Side-chain replacements in a nanobody designed against a Streptomyces DUF3710 protein

The target, a DUF3710 domain-containing protein from Streptomyces or possibly one domain of it, had the sequence: MVSLVDLGGLLVPTGPGVKMELMTSRDGSLAAVTVIRGRTAIQLQAFRVLPDTSWATVREQLARSIRRHGGSVEERVGRAGAELQAVVRIQGPPGKDRQTVRVLGSDGPGRLLRGFVTGVGAAPDSEEEWPYDTFQGTVVRTSSAPRRTDTLIVLRPPQQGA

The binder, a nanobody, began as: QVQLVESGGGSVQAGGSLRLSCAASGYTESTSQIAWFRQAPGKGDERVAVINRKYGLTNYADSVKGRFTISQDNAKNTVYLQMNSLKPEDTALYYCASKELDFDFPPFINWGQGTQVTVSS

Computed backbone of the complex, before any changes:
């Protein structure tokens, strides 16, 4: 059914009809992958985190940020645990000034995986399961180098190992 | 905040070509992608092309592969959509959009206002 694409810091499920897009952070590194199928996408990011950083703390900070910027958000329990269901305010013409998003998160040893579901699958009553399948099937690979702050786990293109 | 201004829309006969431009101002280091979307009458938004700013990686909708090419001129902060072999079904309002990536906020999209493309038979 599913094979994994090796993006360095993440191993990400793929299959028929799936497209992947790598995304750059502010320092130019590859910081996230967006997995797209049909009219739904999930953007995946992973972080190396200090002991006091968890999905619970990040989720609370995101909810506060969304509300501060004029959006709405509620917490609910979904297939991957606690998640946020939100509408964020964005810049755009009439009909494109809001974006529905669902935020997934998963704690691991010293790491956090976060997913942003957008598109039709982000609707509160969506029946699409593949974003959860993708999220739960994603493997976070991290280096053992010591860190003093939460840091993004950097990705690389799938074609070459170096 | 990123602002996006589209230009280059217009009317063209089937088989013709158009080049759309997306001029961006206020790019931040969090701006990771520029994409072109289109909305045809009675349909939802379709992302037709996207380019990753740092690596120049591109993706296309199946409906436009081989006919449309997205490119960028980073010196001018402009992204282009070259549309060749146009068909009446390419008639749509075309939007430029940027995707912002941030540690402390949800990723979000900024939209331009759109430019109309009309392809007559």
């Amino acid at each position: 059914m599913v094979s994994l694409v090796d993006l360095g810091g993440l191993l990400v499920p793929t299959g028929p009809g799936v497209k992947m897009e790598l995304m750059t952070s502010r320092d130019g590194s590859l910081a996230a992958v967006t997995v797209i199928r049909g009219r739904t996408a999930i953007q995946l990011q992973a972080f190396r985190v200090l002991p006091d950083t968890s999905w619970a703390t990040v989720r609370e900070q995101l909810a506060r940020s969304i509300r501060r910027h004029g959006g709405s958000v509620e917490e609910r329990v979904g297939r991957a645990g606690a998640e946020l269901q939100a509408v964020v305010r964005i810049q755009g013409p009439p009909g494109k000034d809001r974006q529905t998003v669902r935020v997934l998160g998963s704690d691991g040893p010293g790491r956090l995986l976060r997913g942003f579901v957008t598109g039709v699958g982000a609707a509160p009553d969506s029946e699409e399961e593949w974003p959860y399948d993708t999220f739960q099937g994603t493997v976070v690979r991290t280096s053992s180098a010591p860190r003093r702050t939460d840091t993004l786990i950097v990705l690389r293109p799938p074609q070459q190992g170096a | 905040q990123v602002q996006l201004v589209e230009s280059g829309g217009g009317s063209v006969q089937a088989g013709g070509s158009l080049r759309l431009s997306c001029a961006a101002s206020g790019y931040t280091e969090s701006t990771s992608q520029i994409a072109w979307f289109r909305q045809a009458p009675g349909k939802g938004d379709e992302r037709v092309a996207v380019i990753n700013r740092k690596y120049g990686l591109t993706n296309y909708a199946d409906s436009v592969k081989g006919r449309f090419t997205i490119s960028q001129d980073n010196a001018k902060n402009t992204v282009y959509l070259q549309m060749n072999s146009l068909k009446p079904e390419d008639t749509a309002l075309y939007y430029c959009a940027s995707k912002e990536l941030d540690f402390d906020f949800p990723p979000f999209i900024n939209w331009g206002q759109g430019t109309q493309v009309t392809v007559s038979s």

Numbering ran sequentially along each chain. The site comprised a target strand and loop from K19 to L30, a hydrophobic patch joining helical L62 and I66 to F116, and a loop bearing Q91 and K96. The binder's CDR1 and CDR2 loops met the first region, CDR3 reached the patch, and the framework met the Q91 loop.

All structures and outcomes were computed, and none was confirmed experimentally. Each candidate was made from, and compared with, the best design so far, called the template.

In L57D+D104E, binder L57 in CDR2 had lacked a steady partner, while D104 in CDR3 had grazed target L62 and S65. According to the model, the pair likely diminished binding. No reliable pose emerged to explain why.

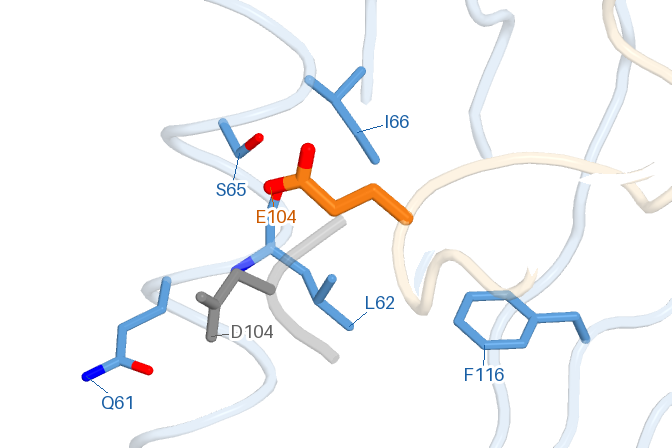
D104E laid onto the template's pose, with the old side chain gray, the new orange, and target residues including L62 and S65 blue. Here and below, any dashes link polar atoms that lie close in one sampled model; the text counts only contacts that most of the models share.

K54R+P106G replaced a CDR2 lysine resting on target T24 and G28 and a CDR3 proline covering the hydrophobic patch. It was predicted to be strongly detrimental to binding. The pose was uncertain, but glycine may have removed both nonpolar surface and loop rigidity.

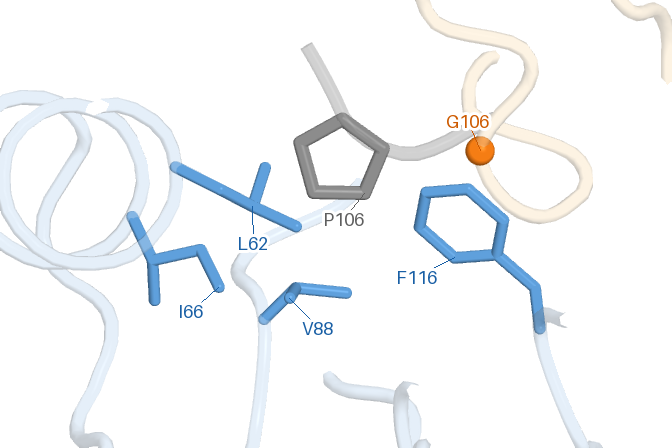
P106G beside target L62, I66, V88 and F116.

S32R+V50L altered a CDR1 serine skimming target M23 and T24 and a CDR2 valine skimming target E21. With both present, the binder's hold was expected to loosen greatly. The binder could not be placed reliably, and the larger side chains may have crowded the strand.

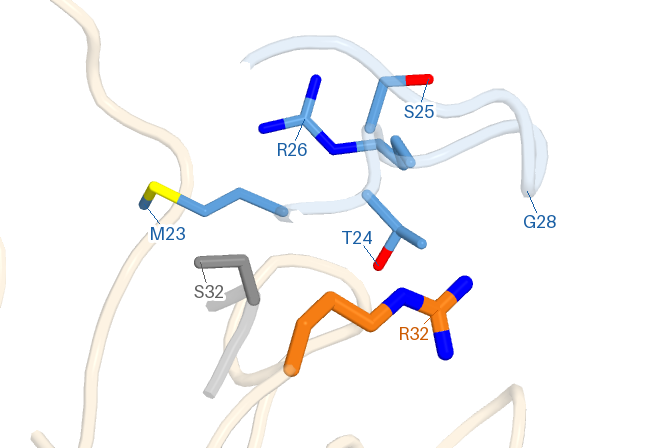
S32R near target M23, T24 and R26.

V50K+K54N changed the valine near target E21 and the lysine on target T24 and G28. The model indicated that binding likely diminished. No dependable structure showed whether the new lysine reached the glutamate.

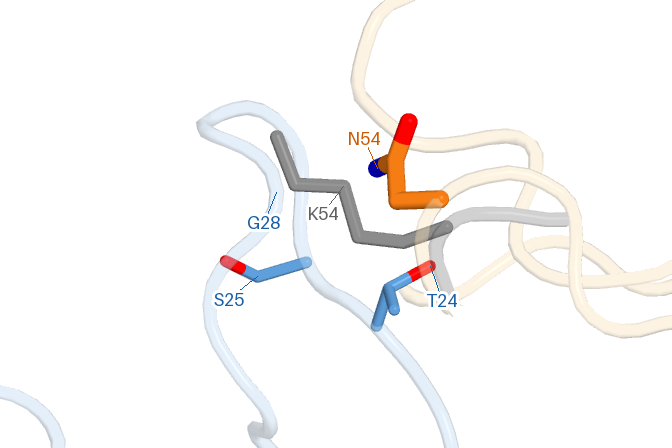
K54N near target T24, S25 and G28.

In Q33N+F105G, the CDR1 glutamine had hydrogen-bonded to target E21 and touched M23, while the CDR3 phenylalanine had lain against target S65 and H69. The pair was predicted to benefit binding and became the template. Binder N33 now bonded to the target's L22 backbone, still touching M23, and G105 only brushed the patch. The shorter amide may have suited the strand edge, although neither replacement was tested alone.

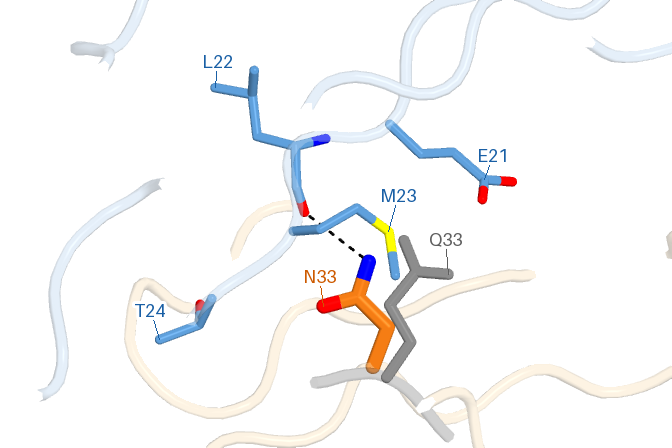
Q33N beside target E21, L22 and M23.

N33A+P106S removed that backbone-bonding amide and the proline on target L62 and F116. The modelled hold loosened sharply. No trustworthy pose remained, perhaps because separate anchors were weakened together.

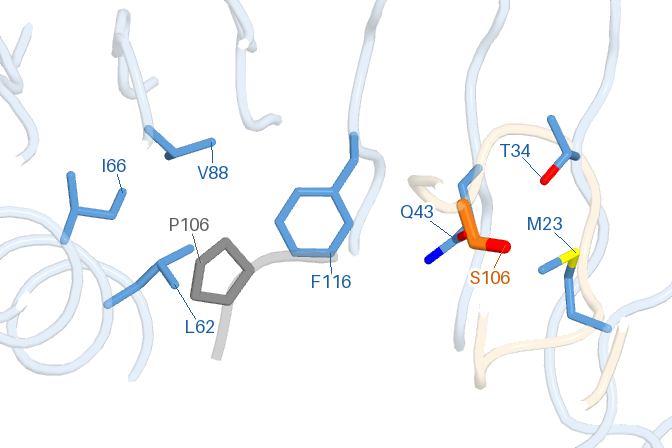
P106S laid onto the template's pose, near target L62, I66 and F116.

N33Q+P106G changed the same residues, which faced target L22 and the patch. By the model's account, binding likely fell steeply. The pose was unresolved, but since glutamine had been compatible with the starting interface, suspicion fell on losing the proline.

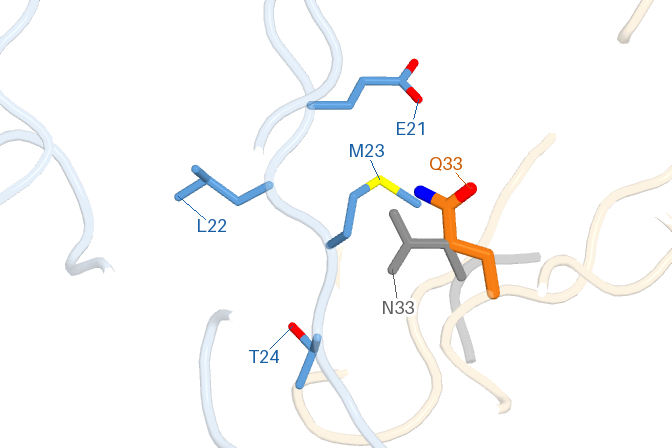
N33Q beside target E21, L22 and M23.

N59K+P106M replaced a CDR2 asparagine bonded to the target's M20 backbone, along with the proline on the patch. Relative to the template, it was predicted to be detrimental. Binder K59 kept the bond and M106 reached target L62, I66 and F116, but packing on target E21, M23 and I36 was reduced. Hydrophobic coverage of the patch was apparently insufficient.

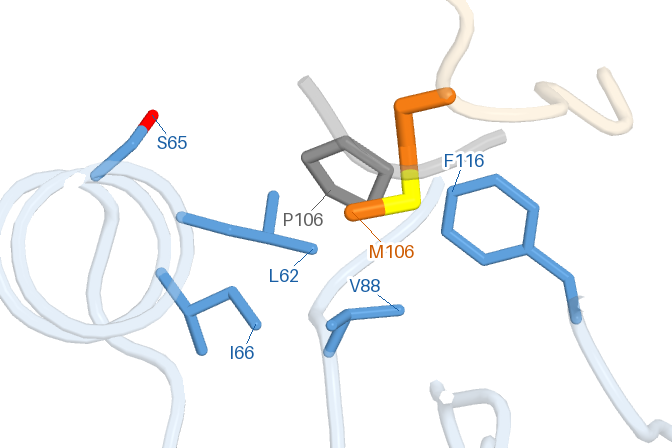
P106M with target L62, I66 and F116.

K99N+P106H exchanged a CDR3 lysine lying on target M23 and the same proline. With these present, the hold was expected to loosen. Both positions kept their partners, and binder H106 added a hydrogen bond to target R114, but binder L57 and L101 lost packing on target L22, T24 and S25. Changes in CDR3 may thus have unsettled the strand contacts.

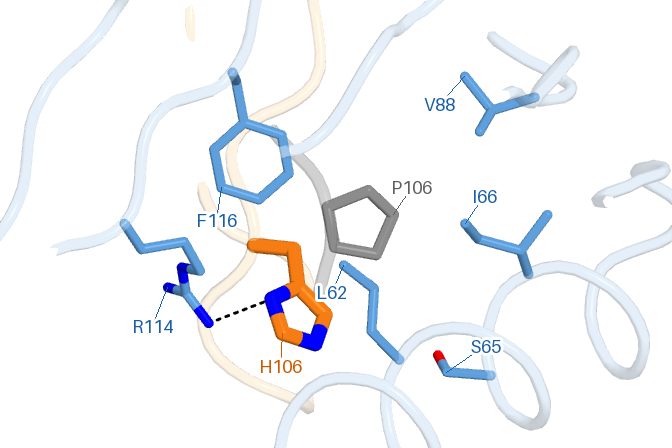
P106H with target L62, R114 and F116.

In N59F+N110T, the asparagines had contacted the target's M20 backbone and Q91, respectively. The model suggested essentially no effect on binding, and the template stayed. Binder F59 traded the hydrogen bond for packing on target K19 and I36, plausibly an even exchange, while T110 retained its partner.

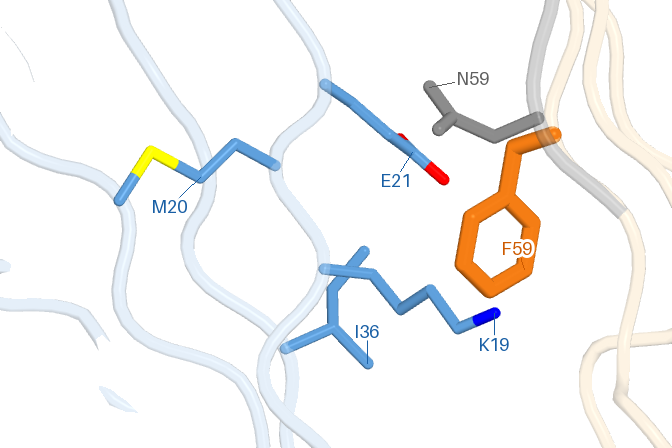
N59F near target K19, M20 and I36.

N52R+I109L replaced a CDR2 asparagine bonded to target T24 and the L22 backbone, and a CDR3 isoleucine grazing target I90, Q91 and Q99. It was predicted to be highly detrimental. No credible pose resulted; arginine probably could not reproduce the small amide's close-range bonds.

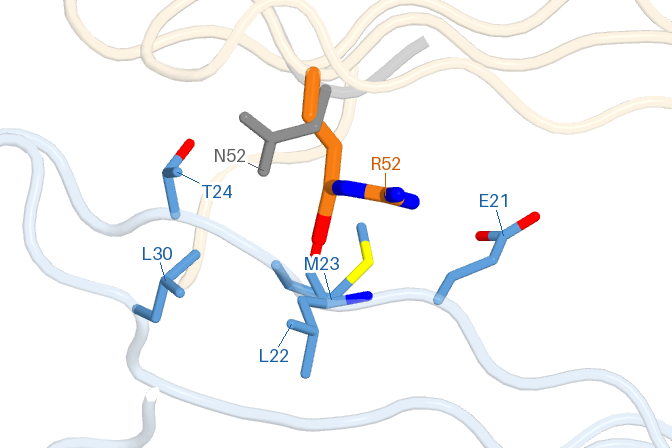
N52R beside target L22, T24 and L30.

N33Q+G105Y changed the asparagine bonded to target L22 and the glycine near the patch. The binder's hold was expected to stay about level, and the template was retained. Binder Q33 again bonded to target E21, while Y105 lay on target S65, I66 and H69. Glycine was therefore apparently not the only workable choice here.

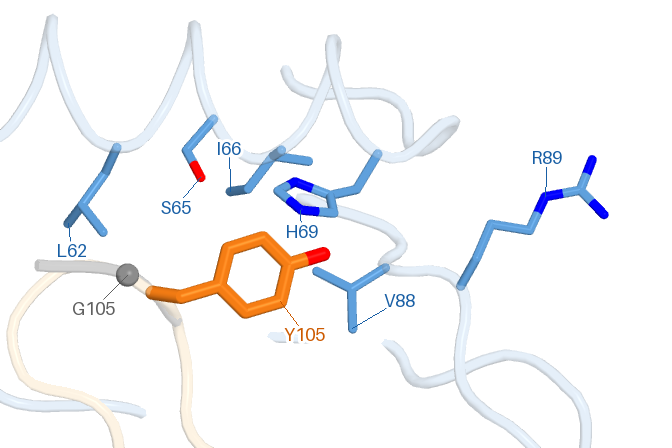
G105Y with target S65, I66 and H69.

L57S+D102S replaced a leucine by now resting on target L22 and a CDR3 aspartate brushing target R114. From the model, binding likely diminished. Binder S57 had no steady partner while S102 stayed peripheral, suggesting that the leucine-to-leucine contact had been useful.

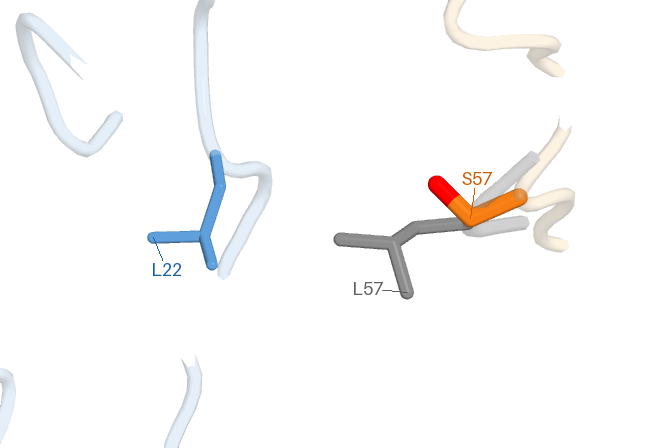
L57S near target L22.

In Y55L+I109F, the CDR2 tyrosine had bonded to the target's G28 backbone and touched L30, while the isoleucine had skirted the target's Q91 loop. The pair was predicted to be beneficial and was carried forward. Binder L55 settled on target T24, F109 remained marginal, and binder S32 and K54 gained bonds to the target backbone at T24 and R26. The smaller leucine may have let the loops seat better.

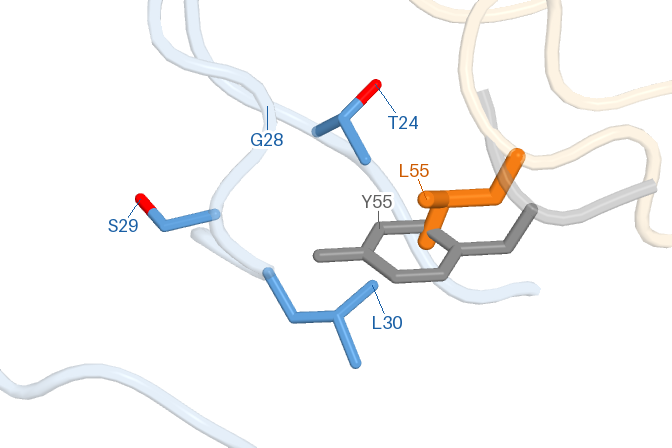
Y55L beside target T24, G28 and L30.

L101T+F109Y altered a CDR3 leucine lightly touching target M23, A31, A32 and their neighbours, and the phenylalanine near target Q91. With both, the modelled hold loosened greatly. Binder T101 bonded to the target's T24 backbone, and Y109 stayed marginal. The contacts did not explain so large a loss, though burying added hydroxyls may have been costly.

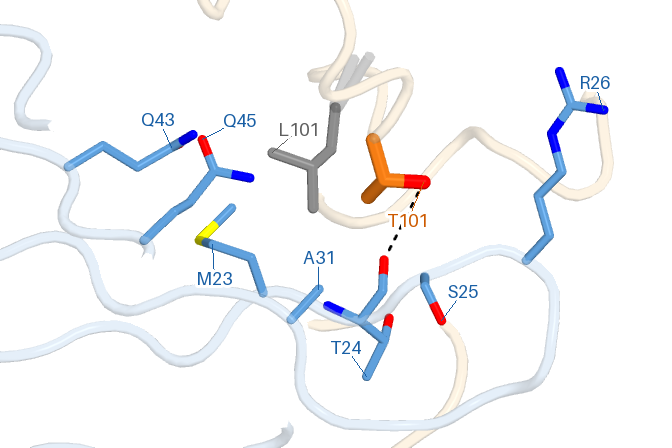
L101T near target M23, T24 and A31.

D104T+G105I replaced residues that had both grazed target L62. The model indicated that binding likely diminished greatly. Both new side chains made only slight contact, while binder K99 and P107 lost hydrogen bonds to target T34 and Q99. Adjacent beta-branched residues may have distorted CDR3.

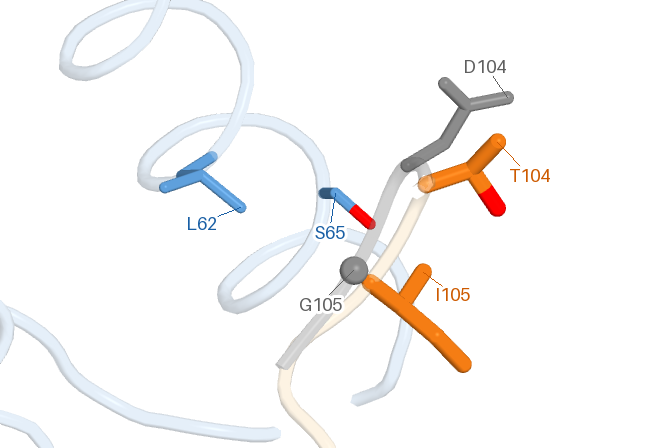
D104T and G105I near target L62 and S65.

In K54R+F103E, the lysine had bonded to the target backbone at S25 and R26, while the CDR3 phenylalanine had touched target L152 and bonded through its backbone to target R114. The pair was predicted to benefit binding and was adopted. Binder R54 bonded to target T24 and the S25 backbone and lay against R26, whereas E103 merely brushed target R114. Arginine's reach or glutamate's complementary charge may have helped, which suggested that P106G had caused the earlier loss with K54R.

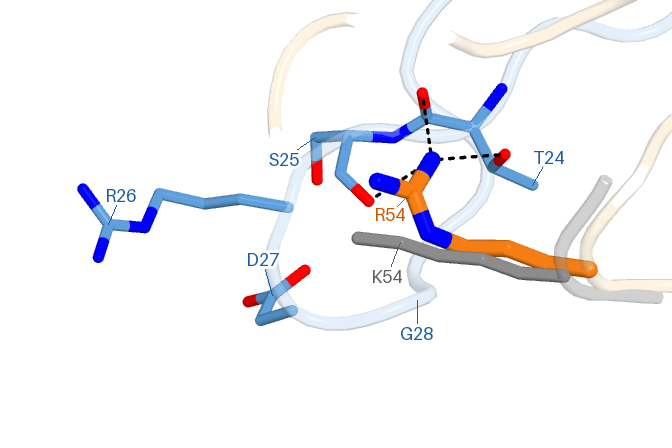
K54R beside target T24, S25 and R26.

The best design carried Q33N+K54R+Y55L+F103E+F105G+I109F and was predicted to bind far better than the start, with a confidently modelled interface. Its sequence was: QVQLVESGGGSVQAGGSLRLSCAASGYTESTSNIAWFRQAPGKGDERVAVINRRLGLTNYADSVKGRFTISQDNAKNTVYLQMNSLKPEDTALYYCASKELDEDGPPFFNWGQGTQVTVSS

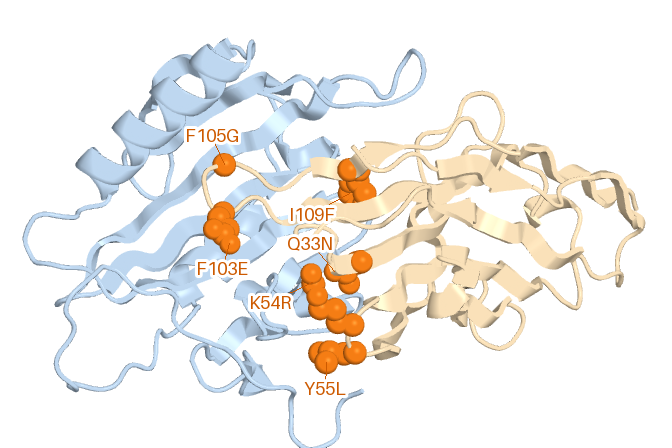
The final complex, with the target pale blue, the binder pale orange and side chains differing from the start as orange spheres.

Although paired replacements left individual credit uncertain, the predictions favored a binder that hydrogen-bonded along the target from M20 to S25. This meant small polar side chains at binder positions 32 and 52, an amide at 33 and arginine at 54, supported by leucines at 55, 57 and 101. Position 59 accepted asparagine or phenylalanine. On the hydrophobic patch they favored binder P106, preceded by glycine or, alongside Q33, tyrosine. Untested framework contacts also persisted, including salt bridges from binder D45, R47 and D62 to target K96, E21 and K19, and a backbone bond from binder W111 to target Q91. The predictions argued against replacing binder P106, enlarging positions 32, 50 or 52, making 57 or 101 polar, and placing beta-branched residues together at 104 and 105.